The surface this antibody Fv covers is a mostly helical patch of a GIY-YIG catalytic domain-containing protein, where charged and polar side chains lie beside a few hydrophobic ones and neighboring loops. Nothing here has been assayed: the structures and all changes in binding are a model's predictions.

Target sequence: MTINELTPKPTVKLQFKLVSFKTVPQENGCYILTTFDNTILYIGLATNLNKRFKQHLDNPEKTNPTSEGKAIWFYFTTFDPRNLQKLERTWLNQFSDKHGRLPILNKVNSPIG

Starting Fv: VH: QVQLQESGPGLVKPSETLSLTCTVSGFSVDDGNLHWVRQAPGKGLEWLGVIGMEGSWQYNTPFTSRLTISVDTSKNQFSLKLSSVTAADTAVYYCARTEFKAFDHWGQGTLVTVSS VL: EIVLTQSPDFQSVTPKEKVTITCRASQSVDDYLHWYQQKPDQSPKLLIKHASELVSGIPSRFSGSGSGTDFTLTINSLEAEDAATYYCQQSDRLPLTFGQGTKLEIK

Structure prediction before any mutation:
Amino acid sequence: MTINELTPKPTVKLQFKLVSFKTVPQENGCYILTTFDNTILYIGLATNLNKRFKQHLDNPEKTNPTSEGKAIWFYFTTFDPRNLQKLERTWLNQFSDKHGRLPILNKVNSPIG
Amino acid sequence: QVQLQESGPGLVKPSETLSLTCTVSGFSVDDGNLHWVRQAPGKGLEWLGVIGMEGSWQYNTPFTSRLTISVDTSKNQFSLKLSSVTAADTAVYYCARTEFKAFDHWGQGTLVTVSS
Amino acid sequence: EIVLTQSPDFQSVTPKEKVTITCRASQSVDDYLHWYQQKPDQSPKLLIKHASELVSGIPSRFSGSGSGTDFTLTINSLEAEDAATYYCQQSDRLPLTFGQGTKLEIK
């Protein structure tokens, strides 16, 4: 499943790198980490997108290569804080309806190896 | 201002469990990206593991069966337990935080000696 | 696992001279390579992050360069307080790994 198949689509696309940090707003929203070819790796919500971007960029689990690829793109949309969980669940349900699972990075981690 | 400080027993008997606590101030342990790193006397630095957001964790492969890293949000602390220790586990243990993937803050370190 | 190999292991140097320490990664780490200074009985101190970004408060005589697999830490005019052990560290992927260290002493 690629980013273009989600409804609603996220409105902003940024590189998942330090150079993008100043561009990420300090606002409520939902976001998605994808590979270079837009394969969805993680779907989440934040009350502060800027803080969450930094936390994920710092998190080795979110930046470590997976069997499906490495996080390259950070897609997001600012959204009504009262409805963040609904939007996140909508995207997660769309993903799991197609794949029968959560995105690879939405699982609780195991030991390395 | 960000601060980390290790605490715990300096002496542990072989086969027992090494237990350390890192007390954090200036940020919340719930923000994640908190690591344990150790250094045997006269040796280099060895990464042990990390605890991230939402209870996520990753342990270095040699330690997967013996290591537990956990958080106590109410005390703003995270901890290390290493079971079945031997003399090879004698080291200075550091807690540390990353920012943009670099270790920008370190505790002072605490020496743990494994000896009968 | 990415192995970081530093060179030299040890160097005795004269004050005011230029010192170069290299770090070679067994695989590309892009620019996720960081340099630390550790003095006896102290915790490591971050000097350079992301291969070449000097950390605030670190003297400008320190610089870093490189990307991919070959990285260099340079001290342009060595000072007495620079006697320490220096480590490179990669954060491109897990497990996080450190170089074996380079010890600098003053002649």

Residues are numbered sequentially along each chain, not by an antibody scheme. Each variant is made from and compared with the parent, the best design so far.

## Variant 1

What happens with heavy-chain E54Y, W57N and F100R together?

They are expected to reduce affinity, so the parent stays. In the parent, heavy-chain F100 rests against target L18, F21, K54 and L57, heavy-chain W57 covers target S110 and P111, and heavy-chain E54 makes only glancing contact. The variant cannot be placed reliably; lost aromatic packing is one possible cause.

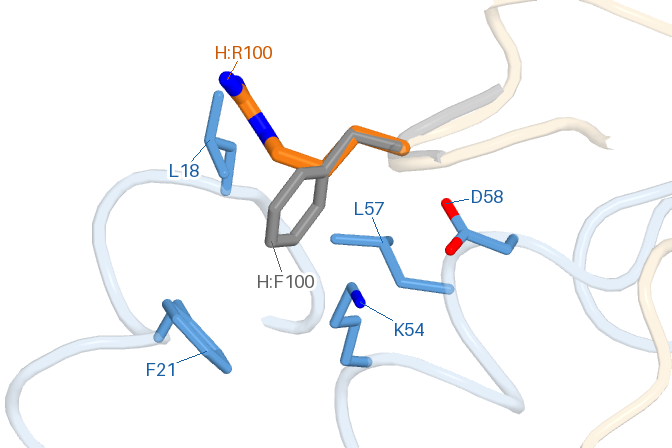
Heavy-chain F100R is overlaid on the parent's pose, old side chain gray and new orange, with target L18, F21, K54, L57 and D58 in blue. Here and below, any dashes link polar atoms that lie close in one sampled model; the description keeps to bonds found in a majority of the models.

## Variant 2

How does heavy-chain G32Y fare with light-chain L94T?

The pair is expected to enhance affinity and is carried forward. Heavy-chain Y32 brushes target K54, whereas glycine had no lasting contact. Light-chain T94 keeps leucine's packing against target P60 and backbone hydrogen bond to target N64, while its side chain now bonds to N64 too. Either mutation could be responsible.

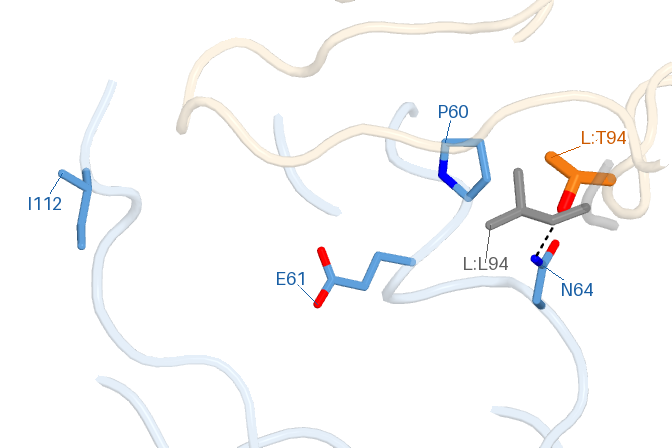
Light-chain L94T is shown with target P60, E61, N64 and I112.

## Variant 3

What do heavy-chain N33H, E54S and F100W do?

Predicted affinity is about unchanged, and the parent is kept. Histidine, like asparagine, hydrogen-bonds to target D58, and tryptophan reproduces phenylalanine's contacts. Neither residue at heavy-chain 54 engages the target steadily. Similar contacts plausibly explain the similar result.

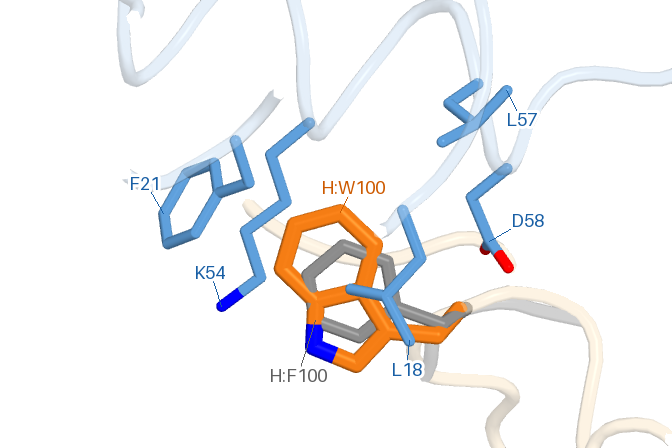
Heavy-chain F100W appears beside target L18, F21, K54, L57 and D58.

## Variant 4

What follows from light-chain R93W in CDR-L3?

This mutation is expected to reduce affinity sharply and is dropped. The arginine lies against target P65, near the like charge of target K70. Removing that repulsion might seem helpful, but the tryptophan variant has no dependable pose, and the contacts do not explain the loss.

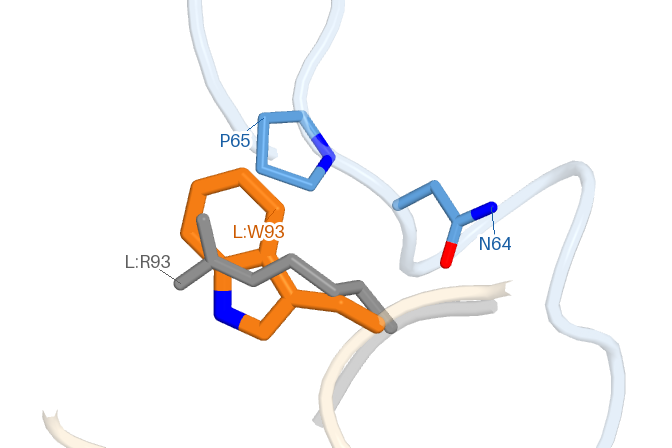
Light-chain R93W is drawn with target N64 and P65.

## Variant 5

How do heavy-chain N33R and K101H compare with the parent?

A large reduction in affinity is expected, so neither is kept. Both original residues hydrogen-bond to target D58, and the lysine also bonds to target T63. The variant's placement is uncertain, but a long arginine and a short histidine ring may fit this polar site poorly.

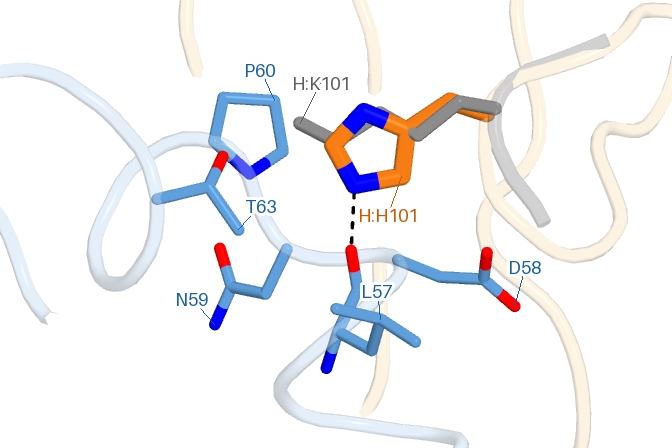
Heavy-chain K101H is shown near target D58, P60 and T63.

## Variant 6

What comes of heavy-chain M53D, Q58T and K101R?

Together they are expected to enhance affinity greatly, making this the parent. In CDR-H2, methionine lay against target Q55; aspartate instead forms a salt bridge with target K62, hydrogen-bonds to Y42 and contacts R52 and H56. Threonine swaps glutamine's bond to target N64 for one to N109.

In CDR-H3, arginine retains lysine's bonds to target D58 and T63, adding a bond to the L57 backbone and contact with P60. Better charge pairing and hydrogen bonding probably help, though the pose also shifts and no mutation is isolated.

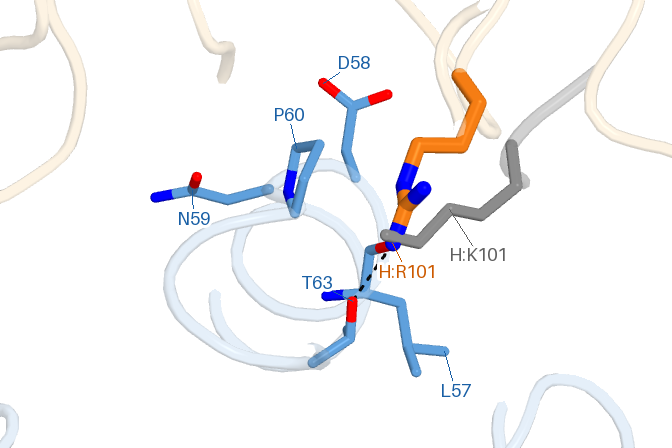
Heavy-chain K101R appears with target L57, D58, P60 and T63.

## Variant 7

What is the effect of heavy-chain R101Y alone?

It is expected to reduce affinity steeply, and arginine remains. No trustworthy pose emerges. Tyrosine presumably lacks the flexible reach and multiple hydrogen-bond donors with which arginine spans target L57 and T63.

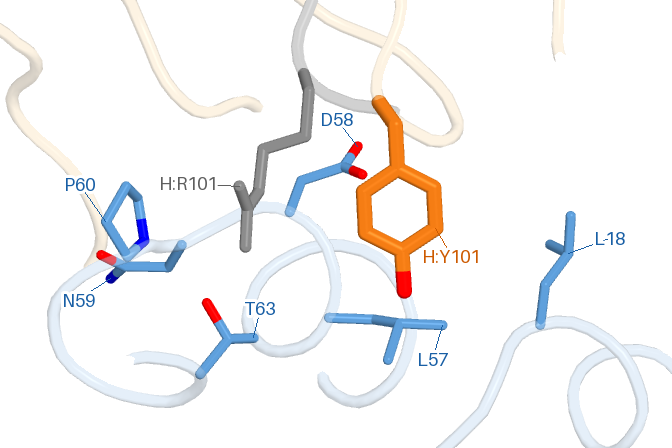
Heavy-chain R101Y is drawn among target L57, D58, P60 and T63.

## Variant 8

How does heavy-chain Y32D in CDR-H1 affect binding?

Affinity is expected to be much reduced, so tyrosine stays. Its hydrogen bond to target K54 gives way to a faint contact with Q55, and heavy-chain N33 loses a bond to target Q55. Despite its complementary charge, aspartate may be too short to reach the lysine.

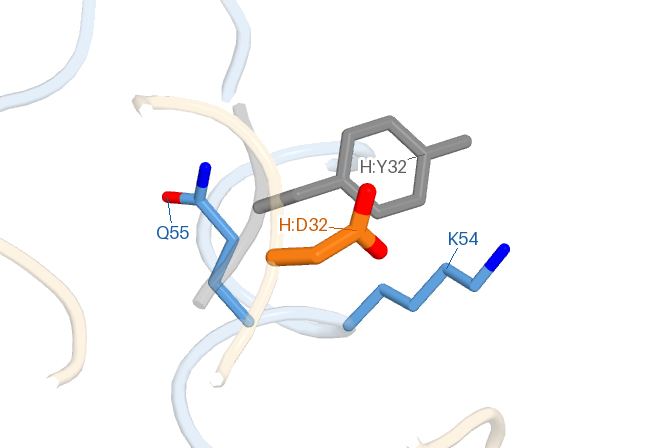
Heavy-chain Y32D is shown with target K54 and Q55.

## Variant 9

What happens when light-chain T94L restores the starting residue?

The reversal is expected to enhance affinity and joins the parent. Threonine, by now hydrogen-bonded to target E61, yields to a leucine lying against target P60 and E61. Nonpolar packing seems to suit this spot in the current pose, which need not hold for the pose of variant 2.

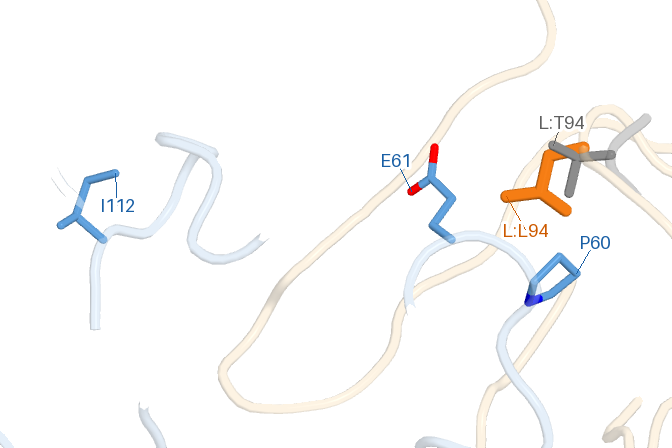
Light-chain T94L appears beside target P60, E61 and I112.

## Variant 10

What about heavy-chain W57T with R101F?

This combination is expected to reduce affinity severely and is set aside. It removes the tryptophan lying on target N109 and the arginine bonding to target L57 and T63. The model cannot settle on a pose, but variant 7 suggests that losing arginine could suffice.

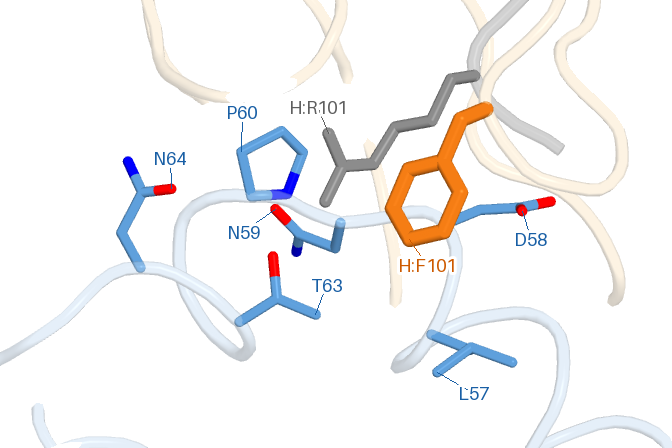
Heavy-chain R101F is drawn with target L57, D58, P60 and T63.

## Variant 11

What if heavy-chain N33D and D53N exchange an amide and an acid?

The exchange is expected to reduce affinity greatly, leaving the parent in place. Without a reliable pose, the reasons are inferred: heavy-chain D33 would put a negative charge beside target D58, where asparagine hydrogen-bonded, and heavy-chain N53 cannot keep the salt bridge to target K62.

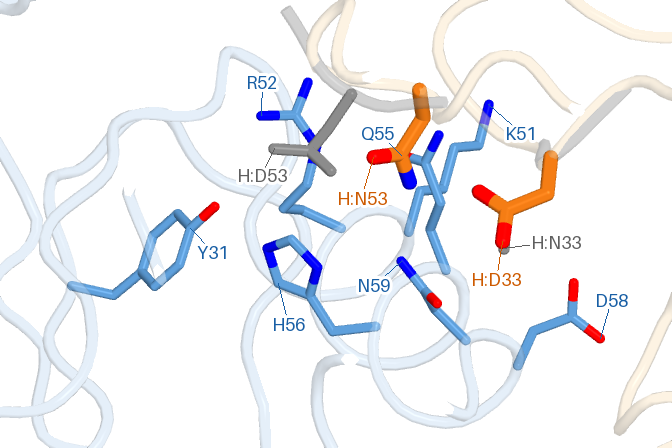
Heavy-chain D53N and N33D are overlaid on the parent's pose near target R52, Q55, H56 and D58.

## Variant 12

How do heavy-chain D53P and W57T fare in CDR-H2?

They are expected to reduce affinity substantially and are discarded. Proline contacts target Q55 in place of aspartate's bonds to Y42 and K62. Threonine trades tryptophan's packing on target N109 for a backbone bond with S110. Heavy-chain Y32 and N33 also lose hydrogen bonds, suggesting that the disturbance reaches CDR-H1.

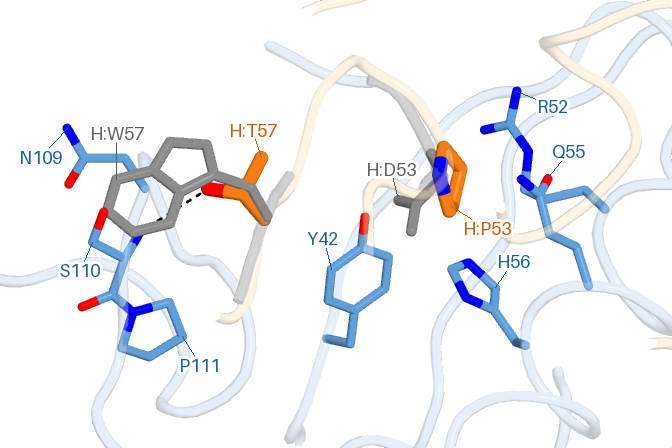
Heavy-chain D53P and W57T are shown with target Y42, Q55, N109 and S110.

## Variant 13

What does heavy-chain N33S do by itself?

A steep reduction in affinity is expected, so asparagine is retained. Serine only grazes target D58 and N59, where asparagine bonded to Q55 and D58, and heavy-chain Y32 lets go of target K54. Serine is probably too short, and new contacts elsewhere apparently fail to compensate.

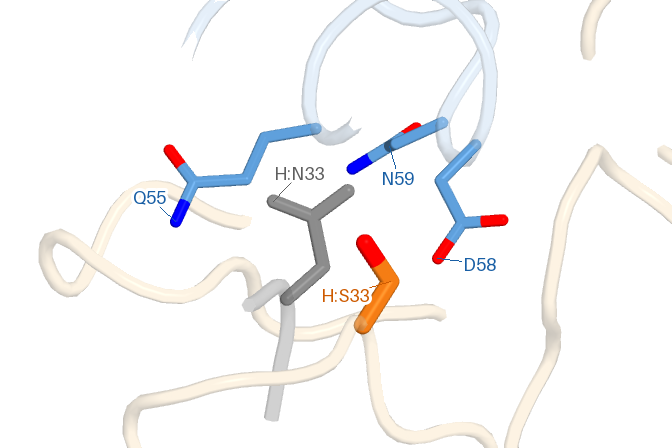
Heavy-chain N33S appears with target Q55, D58 and N59.

## Variant 14

What results from heavy-chain T58I and T98K plus light-chain L94F?

The set is expected to reduce affinity heavily and is not adopted. Isoleucine touches target E61 but lacks threonine's hydrogen bond to it. Lysine bonds to the backbone of target D58 rather than its side chain, and heavy-chain N33 loses its own bond there. Phenylalanine keeps leucine's partners, so the polar losses seem the likelier cause.

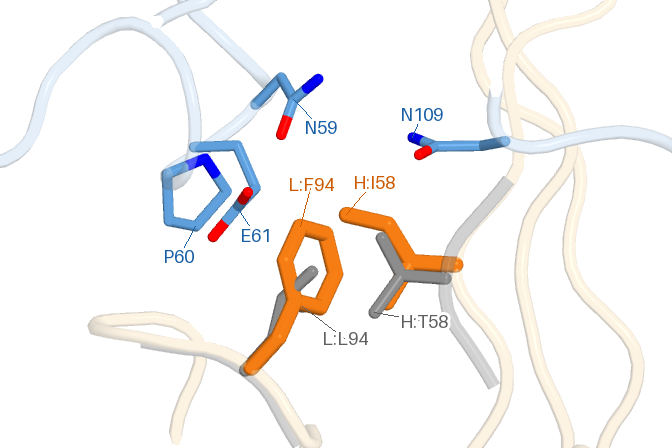
Light-chain L94F and heavy-chain T58I are drawn with target N59, P60, E61 and N109.

## Variant 15

Where do heavy-chain E54F and F100N leave the design?

Affinity is expected to hold roughly level, and the parent stands. Heavy-chain 54 exchanges a salt bridge with target R52, near the like-charged E88, for packing against target L45 and R52. Heavy-chain 100 gives up contact with target L18 and K54 but keeps its backbone bond to D58. Gains and losses may cancel.

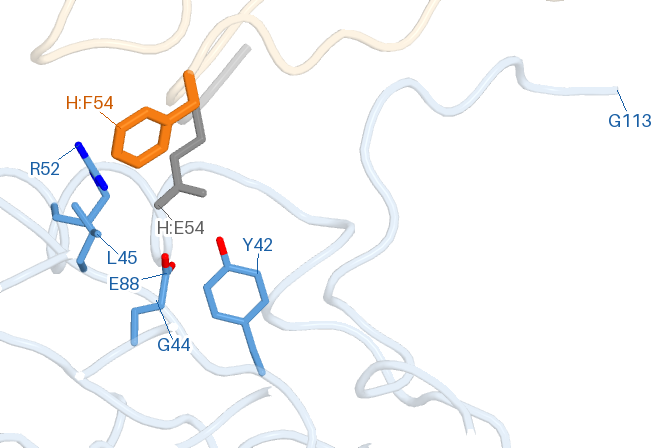
Heavy-chain E54F is shown near target L45, R52 and E88.

## Variant 16

How do heavy-chain E99W and R101G perform with light-chain L94Y?

They are expected to reduce affinity by a wide margin, and none is kept. Tryptophan lies against target F21 and K54 but forfeits glutamate's salt bridge to K54. Of arginine's contacts, glycine preserves only the backbone bond to target D58. Tyrosine packs where leucine did, so the heavy-chain mutations probably matter more.

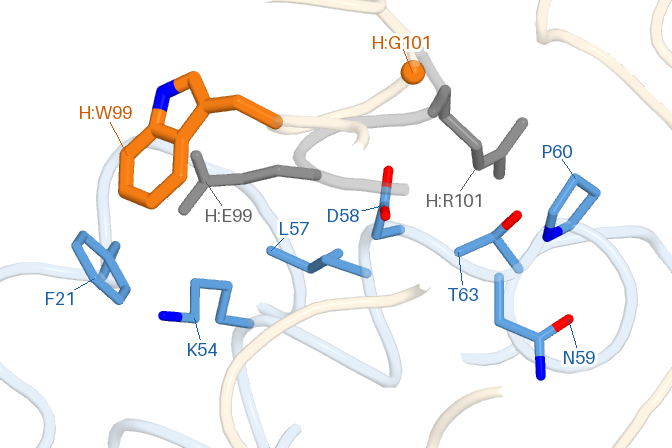
Heavy-chain R101G and E99W appear with target F21, K54, D58 and T63.

## The resulting design

Variant 9 is the best overall. Its net mutations, heavy-chain G32Y, M53D, Q58T and K101R, are expected to enhance affinity greatly over the start, and its interface is modelled with confidence.

Final Fv: VH: QVQLQESGPGLVKPSETLSLTCTVSGFSVDDYNLHWVRQAPGKGLEWLGVIGDEGSWTYNTPFTSRLTISVDTSKNQFSLKLSSVTAADTAVYYCARTEFRAFDHWGQGTLVTVSS VL: EIVLTQSPDFQSVTPKEKVTITCRASQSVDDYLHWYQQKPDQSPKLLIKHASELVSGIPSRFSGSGSGTDFTLTINSLEAEDAATYYCQQSDRLPLTFGQGTKLEIK

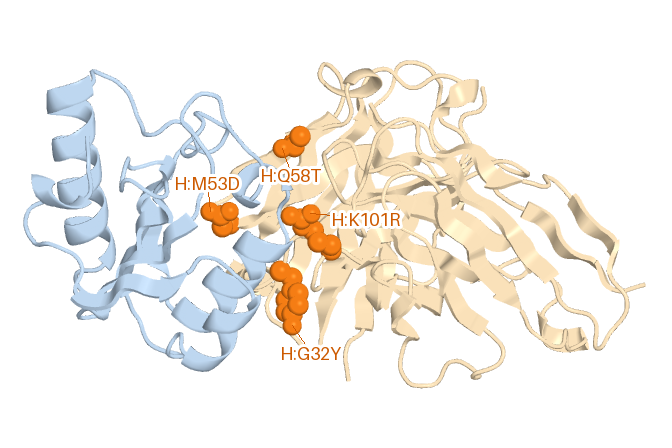
The whole complex shows the target in pale blue and the binder in pale orange, with side chains that differ from the start as orange spheres.

The predictions favor a polar network around target K54 to T63. Heavy-chain 101 wants a long, positive hydrogen-bond donor such as arginine. Heavy-chain 33 wants an asparagine linking target Q55 and D58, though histidine is tolerated in one combination. Heavy-chain D53 and E99 supply acids for target K62 and K54, heavy-chain Y32 also reaches K54, and heavy-chain T58 and T98 offer small hydroxyl side chains to target E61 and D58. Leucine suits light-chain 94, against target P60.

Heavy-chain 54 and 100 appear more permissive, at least when changed together. The predictions argue against aromatics or glycine at heavy-chain 101, aspartate at heavy-chain 32, serine or charged residues at heavy-chain 33, losing the acid at heavy-chain 53, and tryptophan at light-chain 93.